# Antibody Fv substitutions against the repressor SdpR

An arginine, next to a glycine in a short loop between two strands, was the most distinctive residue of this site on SdpR, a transcriptional repressor from Planctomycetota. The binder was an antibody Fv. Every structure and binding effect described here was computed, and none was measured.

Target sequence: MPAADAPLPQTSPPPGDRLQSEMCSEKLKALGEPTRLRIVDLLRDGPANVSEIAESLQLPVVTTSHHLQVLAHAALVDRKKAGRKVVYSLPLDLLPASDAGHLNLGCCRLELPTPAADAV

Starting design: VH: EVQLVQSGAEVKKPGESLKISCKGSGYRFSRSIIGWVRQMPGKGLEWMGDIRVRISKIYYSEKFKVQVTISADKSISTAYLQWSSLKASDTAMYYCARIPGKPPFYYDYWGQGTLVTVSS VL: DIVMTQTPLSLSVTPGQPASISCRSSQSVTDDDGNSHLHWYLQKPGQSPQLLIYEASNRYEGVPDRFSGSGSGTDFTLKISRVEAEDVGVYYCMQYNDEPRTFGQGTKVEIK

Here is the predicted structure of the unmutated complex.
């Protein structure tokens, strides 16, 4: 039985919202687009700047930048400056090294196909 | 454990073609950047270009852009530096070097160098 | 292109004495997050370059603590607190802030 008096609001959702529906919905909407799924899949293999992502996915830079902003607003990518360029990566808590087979959305986990192996 | 092993010394005549190699081992080659650095006899280091191996994105120094071709073959963990027509002024030591593929970007491991001598 | 200027170009040091090498860039190599994309390499005689310091002040794994780096913006310094015989070689600063990537001219360090 939940506590009778919830504490003052913090960064977490209100009690009684087990799926964290507002946050979860934002993340699922951001992932529910084929191009953004391809961007996330590309970034599983390491960080990249906008032009690298655009070239790899054969997309216009403006389109790619738009999709990256959508992902960033949903906290599904991080931005970091690396000199004059902005580099995008998956947040560590989204794709922890100990669990590379899932995207950890906080509200749920998405099982992913096994990442491609490369020669060593 | 990380190693970059370059192909052996070359003695060539002006006008000949040449392709030298840099084989990476002990890490995920496809997730790295490989840079090429020239050192003319008795001179300092000059950046020639980088290849981001995963996406075959090549960044050339303008000085070398039309002089050489940088490429990689992920299936054998090997980067290449290639001339279609050598000149005597191409006589130099050529190093490859690795960046792990995520910020911060710096060369952490270097190949042993390939001495290229171009003379009549 | 960002021009990297090292001073001095040559340095002769009595063993056990300190050494200091300056590297100045023609434009800032420090990004908006405060990270300096300035690295130091040592090329010992007959060897490939090896990394000493990355991002101005971080010693790379296995580099002795007698090496230290400092600076930001356009002005950077590599210090060796007590020069040893194995420190002989040419020291290069290198910026990875902007394309093309550029090296300083090198500073040759010798033992007196």
């Amino acid at each position: 039985m939940p506590a009778a008096d919830a504490p003052l609001p913090q960064t977490s959702p209100p009690p009684g919202d087990r799926l964290q529906s507002e946050m979860c919905s934002e993340k699922l909407k951001a992932l529910g687009e084929p191009t953004r799924l391809r961007i996330v899949d590309l970034l599983r293999d390491g960080p990249a700047n906008v032009s690298e992502i655009a070239e790899s996915l054969q997309l216009p830079v403006v389109t790619t930048s738009h999709h990256l902003q959508v992902l960033a607003h949903a906290a599904l990518v991080d931005r970091k400056k690396a000199g004059r360029k902005v580099v995008y990566s998956l947040p560590l808590d989204l794709l922890p090294a100990s669990d590379a087979g899932h995207l950890n959305l906080g509200c749920c986990r998405l099982e992913l196909p096994t990442p491609a192996a490369d020669a060593v | 454990e990380v190693q970059l092993v370059q192909s052996g010394a070359e003695v060539k005549k002006p006008g000949e073609s040449l392709k030298i190699s840099c084989k990476g081992s002990g890490y995920r080659f496809s997730r790295s950047i490989i840079g090429w650095v020239r050192q003319m006899p008795g001179k300092g280091l000059e950046w020639m270009g980088d290849i981001r191996v995963r996406i075959s994105k090549i960044y050339y120094s303008e000085k070398f852009k039309v002089q050489v071709t940088i490429s990689a073959d992920k299936s054998i963990s090997t980067a290449y530096l290639q001339w279609s027509s050598l000149k005597a002024s191409d006589t130099a030591m050529y190093y490859c070097a690795r960046i792990p593929g995520k910020p911060p970007f710096y060369y952490d491991y270097w190949g042993q160098g390939t001495l290229v001598t171009v003379s009549s | 292109d960002i021009v990297m200027t090292q001073t001095p170009l040559s340095l002769s040091v009595t063993p056990g004495q300190p050494a200091s090498i300056s590297c100045r860039s023609s434009q800032s190599v420090t990004d908006d997050d405060g990270n300096s994309h300035l690295h130091w390499y040592l090329q010992k005689p007959g060897q490939s370059p090896q990394l000493l310091i990355y991002e101005a002040s971080n010693r790379y794994e296995g580099v002795p603590d007698r090496f230290s780096g400092s600076g930001s913006g356009t002005d950077f310094t590599l210090k060796i607190s007590r020069v040893e015989a194995e420190d002989v070689g040419v020291y290069y600063c290198m910026q990875y802030n902007d394309e093309p990537r550029t090296f300083g001219q090198g500073t040759k360090v010798e033992i007196k």

Residues were numbered sequentially along each chain, not by an antibody scheme. Each candidate was built from and compared with the incumbent, the best design up to that point. The starting design could not be placed on the target with confidence.

## Light-chain histidine 37 to glutamine

Changing light-chain histidine 37 to glutamine, in CDR-L1, gave a poorer predicted binder, and the starting design stayed the incumbent. A flexible amide replaced an imidazole ring, but neither version had a reliable pose, so contacts could not explain the result.

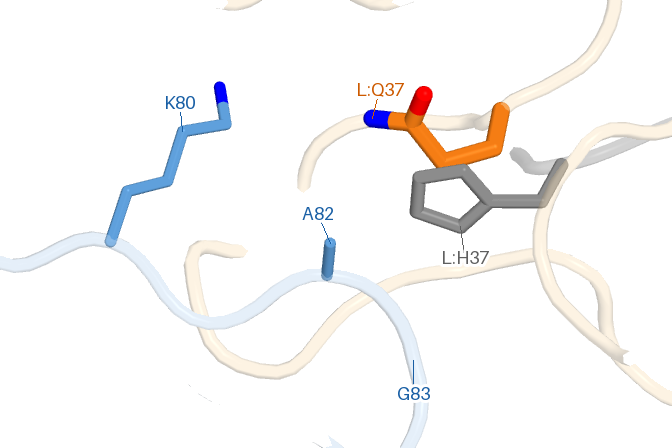
Light-chain histidine 37 to glutamine beside target Lys80, Ala82 and Gly83, with the old side chain gray, the new one orange and target residues blue. Here and below, any dashes link polar atoms that lie close in one sampled model; some don't hold up in repeat predictions, and the text doesn't count them.

## Heavy-chain arginine 31 to lysine and tyrosine 59 to tryptophan, light-chain aspartate 98 to glutamate

This candidate combined heavy-chain arginine 31 to lysine (CDR-H1), heavy-chain tyrosine 59 to tryptophan (CDR-H2) and light-chain aspartate 98 to glutamate (CDR-L3). It underperformed in silico and was dropped. Each substitution kept charge or aromatic character while altering size. Placement remained uncertain, and no single change could be blamed.

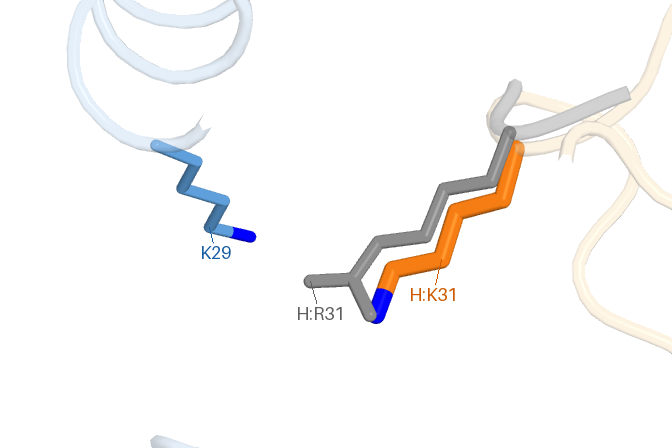
Heavy-chain arginine 31 to lysine and target Lys29, with the old binder overlaid on the new pose.

## Heavy-chain proline 103 to glutamine

In CDR-H3, heavy-chain proline 103 to glutamine ranked worse, so proline stayed. Its ring restricts the backbone and may have helped shape the loop, though there was no trustworthy pose against which to check this.

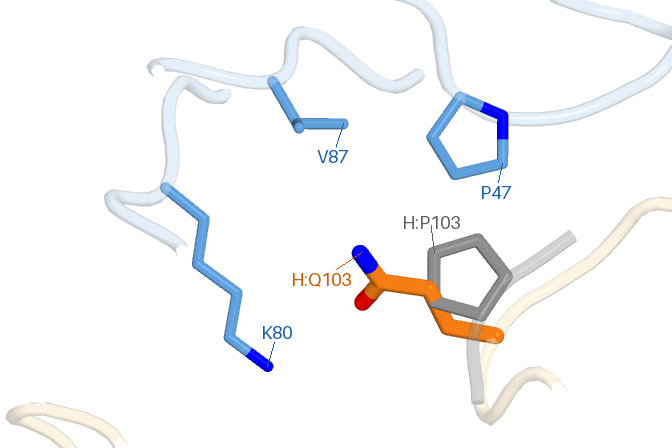
Heavy-chain proline 103 to glutamine with target Pro47, Lys80 and Val87, the old binder overlaid on the new pose.

## Light-chain asparagine 97 to tyrosine

Light-chain asparagine 97 to tyrosine, in CDR-L3, was predicted to improve binding, and this candidate became the incumbent. The Fv now took a defined position, with Tyr97 lying against target Gly83 and Arg84 and its backbone hydrogen-bonded to that of Arg84. Glycine leaves the main chain exposed, and a broad, flat ring plausibly covered that surface better than a small amide could.

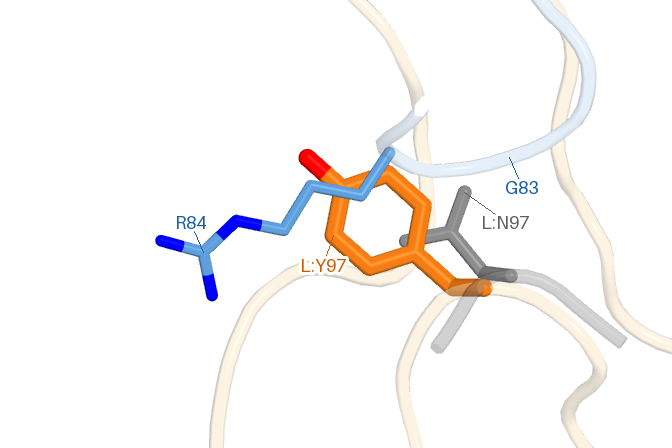
Light-chain asparagine 97 to tyrosine with target Gly83 and Arg84.

## Heavy-chain arginine 52 to asparagine

With heavy-chain arginine 52 changed to asparagine, in CDR-H2, the candidate outperformed the incumbent in silico and replaced it. The arginine had rested against target Glu52 and formed a salt bridge with it, whereas the asparagine only grazed it. Heavy-chain Arg54 also lost its packing against target Leu42. These losses did not explain the gain, though a shorter side chain may have been easier to accommodate beside the target helix.

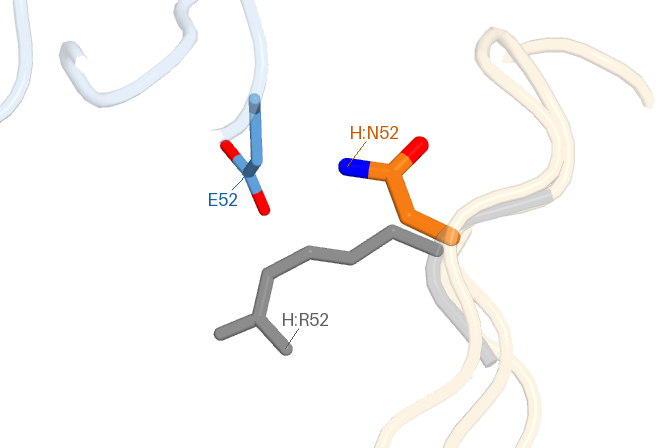
Heavy-chain arginine 52 to asparagine with target Glu52.

## Heavy-chain isoleucine 55 to leucine

Heavy-chain isoleucine 55 to leucine, also in CDR-H2, was predicted to stabilize the complex and was carried forward. Isoleucine had contacted target Glu52, and leucine kept that contact while also reaching target Leu42. Heavy-chain Lys57 stopped packing against target Glu55. Moving the branch point farther from the backbone probably let the same hydrophobic bulk fit better between these helical residues.

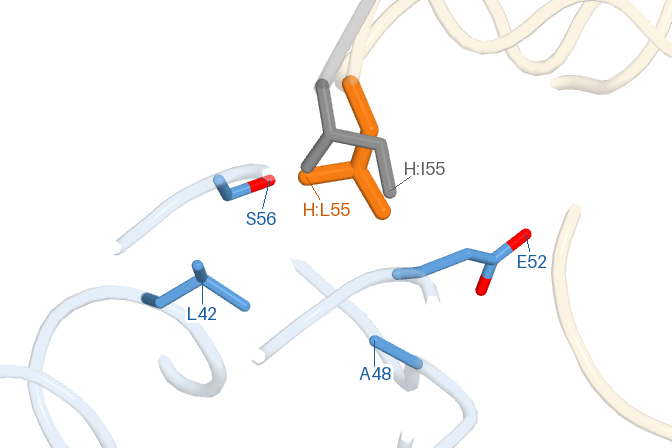
Heavy-chain isoleucine 55 to leucine with target Leu42, Ala48, Glu52 and Ser56.

## Light-chain tyrosine 97 to leucine

Changing light-chain tyrosine 97 to leucine produced a far poorer predicted binder, and tyrosine was retained. Leucine preserved the packing against target Gly83 and Arg84 as well as the backbone hydrogen bond, while light-chain Asp31 lost its packing against target Lys81. That difference hardly accounted for so large a drop. The ring's shape or its hydroxyl may have offered something that a branched aliphatic group could not.

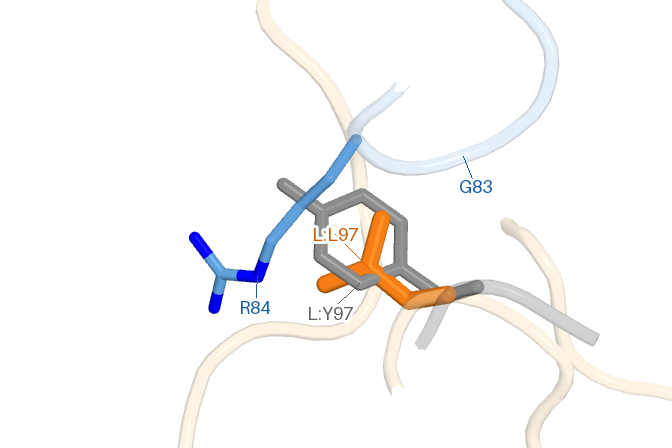
Light-chain tyrosine 97 to leucine with target Gly83 and Arg84.

## Heavy-chain leucine 55 to tyrosine

Heavy-chain leucine 55 to tyrosine ranked far worse, leaving the incumbent in place. Leucine had nestled against target Leu42 and Glu52, but with tyrosine the Fv could no longer be positioned reliably. A spot that accepted isoleucine and favored leucine was probably too tight for a long, rigid ring with a polar tip.

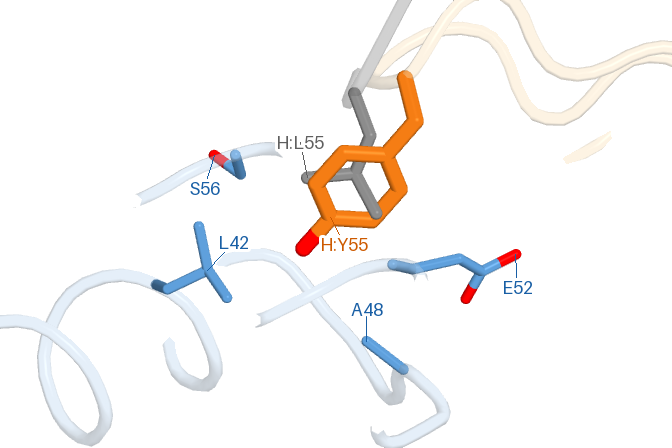
Heavy-chain leucine 55 to tyrosine with target Leu42, Ala48, Glu52 and Ser56.

## Heavy-chain arginine 31 to lysine

On its own, heavy-chain arginine 31 to lysine left predicted binding about the same and was not adopted. Arginine had leaned on target Asp45 and formed salt bridges with Asp45 and Asp118, whereas lysine only brushed Asp45. Those bridges apparently added little, perhaps because exposed charges interact nearly as well with water.

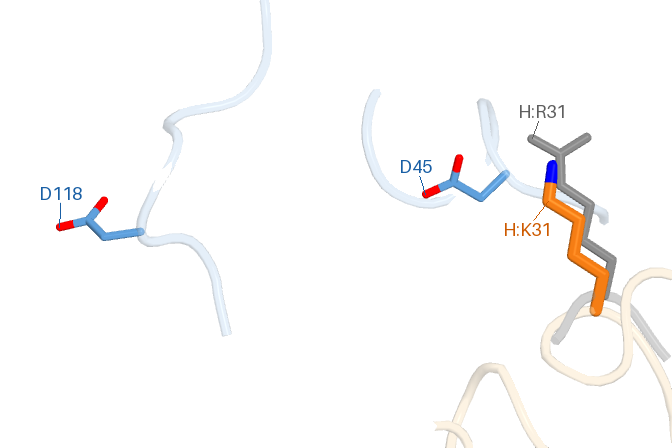
Heavy-chain arginine 31 to lysine with target Asp45 and Asp118.

## Heavy-chain arginine 31 to tyrosine and serine 56 to glycine, light-chain asparagine 35 to aspartate

Heavy-chain arginine 31 to tyrosine, heavy-chain serine 56 to glycine (CDR-H2) and light-chain asparagine 35 to aspartate (CDR-L1) together ranked about level with the incumbent, which stayed. Tyr31 gave up the arginine's salt bridges but lay against target Asp45 and hydrogen-bonded to it. Heavy-chain position 56 had no persistent target contact in either form. Light-chain Asp35 formed a salt bridge with target Lys80, where asparagine had made no lasting contact.

Heavy-chain Asn52 and Tyr59 also gained hydrogen bonds to target Glu52 and Asn49, respectively. Gains and losses may have cancelled, or all may have been small.

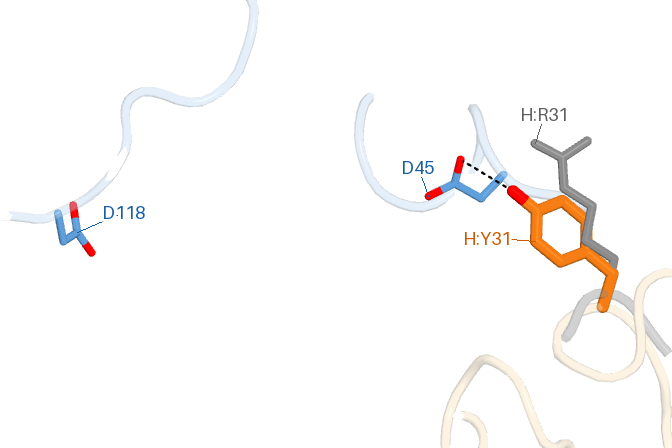
Heavy-chain arginine 31 to tyrosine with target Asp45 and Asp118.

## Heavy-chain serine 30 to glycine and arginine 54 to glycine, light-chain asparagine 35 to aspartate

Combining heavy-chain serine 30 to glycine (CDR-H1), heavy-chain arginine 54 to glycine (CDR-H2) and light-chain asparagine 35 to aspartate gave a better predicted binder, and all three were carried forward. Ser30 had hydrogen-bonded to target Asp118. Arg54 had hydrogen-bonded to the target backbone at Leu42, Asp45, Gly46 and Pro47 while lying against Asp45 and Gly46. Both glycines merely skimmed target Asp45, and light-chain Asp35 again paired with target Lys80.

Elsewhere in the heavy chain, Arg31 traded its salt bridges for a hydrogen bond to the backbone of target Arg44, Asn52 gained one to the backbone of target Pro47, and Leu55 reached target Ala48. Heavy-chain Lys102 lost its packing against target Pro47. Removing bulk may have let the loops settle closer, but no substitution could be credited alone.

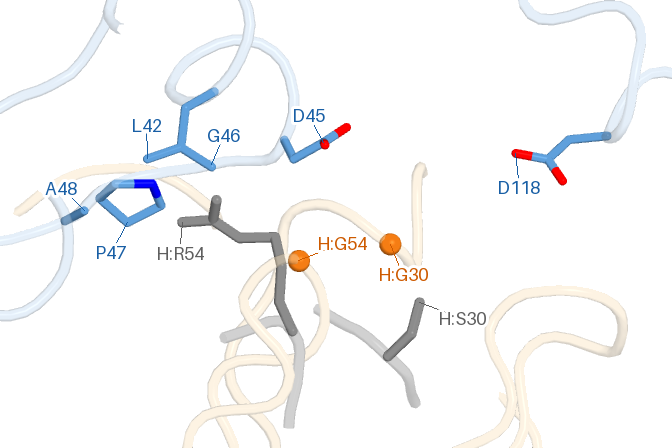
Heavy-chain arginine 54 to glycine and serine 30 to glycine with target Leu42, Asp45, Gly46, Pro47, Ala48 and Asp118.

## Heavy-chain glycine 54 to alanine

Heavy-chain glycine 54 to alanine was predicted to destabilize the complex, so glycine remained. Either residue made only glancing contact with target Asp45. Heavy-chain Pro103 gained packing against target Pro47, but heavy-chain Asn52 lost its hydrogen bond to that residue's backbone, and heavy-chain Leu55 no longer met target Ala48. Even a methyl group seemed enough to shift CDR-H2, through crowding or reduced backbone freedom.

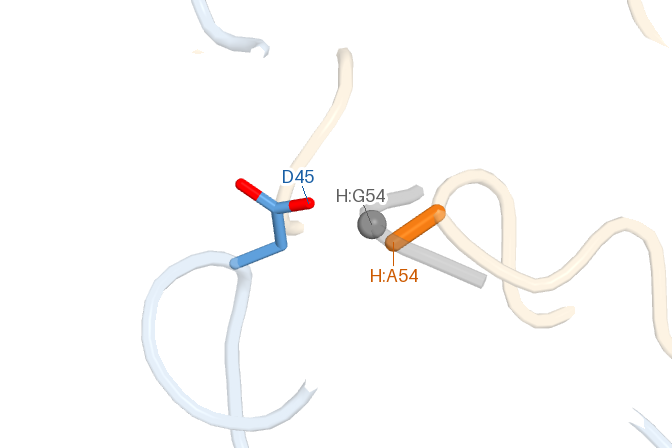
Heavy-chain glycine 54 to alanine with target Asp45.

## Heavy-chain lysine 57 to tyrosine, light-chain aspartate 33 to glutamate and tyrosine 97 to glutamate

A candidate carrying heavy-chain lysine 57 to tyrosine (CDR-H2), light-chain aspartate 33 to glutamate (CDR-L1) and light-chain tyrosine 97 to glutamate underperformed severely in silico and was discarded. Position 57 exchanged a salt bridge with target Glu55 for packing against target Glu52 and Glu55. Glu33 pressed against target Lys81, which aspartate had scarcely reached, and formed a salt bridge with target Arg79. Glu97 kept the tyrosine's contacts with target Gly83 and Arg84.

Heavy-chain Tyr59 also gained a hydrogen bond to target Asn49, and heavy-chain Pro103 met target Ala82, so the contacts gave little warning of the drop. Losing the ring at position 97 was a plausible cause, given the leucine result, but this candidate did not isolate it.

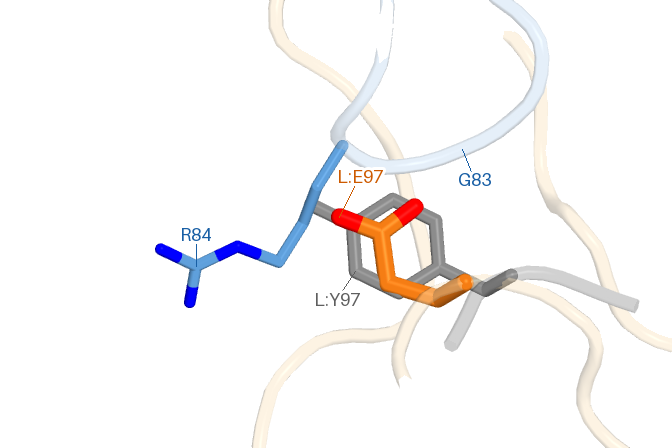
Light-chain tyrosine 97 to glutamate with target Gly83 and Arg84.

## Heavy-chain tyrosine 59 to phenylalanine

Heavy-chain tyrosine 59 to phenylalanine was predicted to impair binding and was not kept. Tyrosine had hydrogen-bonded to target Glu52, while phenylalanine made only marginal contact with it. Since the two differ by just a hydroxyl, that bond was the likely source of tyrosine's advantage.

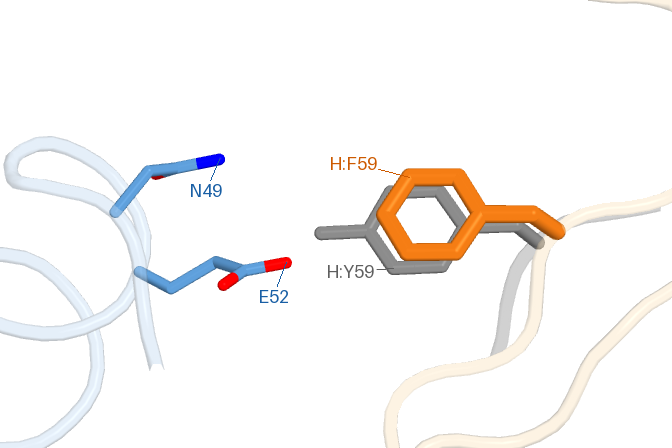
Heavy-chain tyrosine 59 to phenylalanine with target Asn49 and Glu52.

## The substitutions carried forward

The best design overall carried heavy-chain Gly30, Asn52, Gly54 and Leu55 with light-chain Asp35 and Tyr97. It ranked far better than the start, and its interface was predicted with moderate confidence.

Final design: VH: EVQLVQSGAEVKKPGESLKISCKGSGYRFGRSIIGWVRQMPGKGLEWMGDINVGLSKIYYSEKFKVQVTISADKSISTAYLQWSSLKASDTAMYYCARIPGKPPFYYDYWGQGTLVTVSS VL: DIVMTQTPLSLSVTPGQPASISCRSSQSVTDDDGDSHLHWYLQKPGQSPQLLIYEASNRYEGVPDRFSGSGSGTDFTLKISRVEAEDVGVYYCMQYYDEPRTFGQGTKVEIK

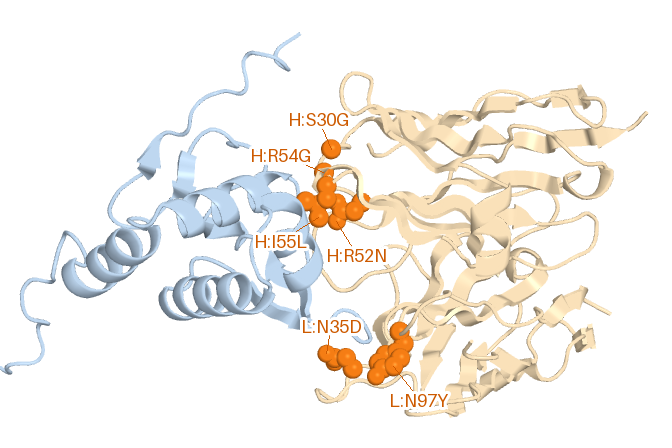
The whole final complex, with the target pale blue, the binder pale orange and side chains that differ from the start as orange spheres.

Along the target stretch from Lys80 to Arg84, the predictions favored tyrosine at light-chain 97, with light-chain His37 against target Ala82 and Gly83. Acidic light-chain residues 32, 35 and 98 paired with target Lys81, Lys80 and Arg84, respectively, though none was varied alone. Heavy-chain Pro103, Pro104 and Phe105 together supplied nonpolar packing across target Pro47, Lys80, Ala82 and Val87.

Around target Leu42 and Glu52, the predictions favored a compact heavy-chain CDR-H2, with a short polar residue at 52, glycine at 54, leucine at 55 and a hydroxyl-bearing ring at 59. Heavy-chain position 31 appeared more tolerant. They disfavored added bulk at heavy-chain 54 or 55, glutamine at light-chain 37 or heavy-chain 103, and the nonaromatic residues tried at light-chain 97. Side-chain fit was a better guide to predicted binding than the presence of extra salt bridges.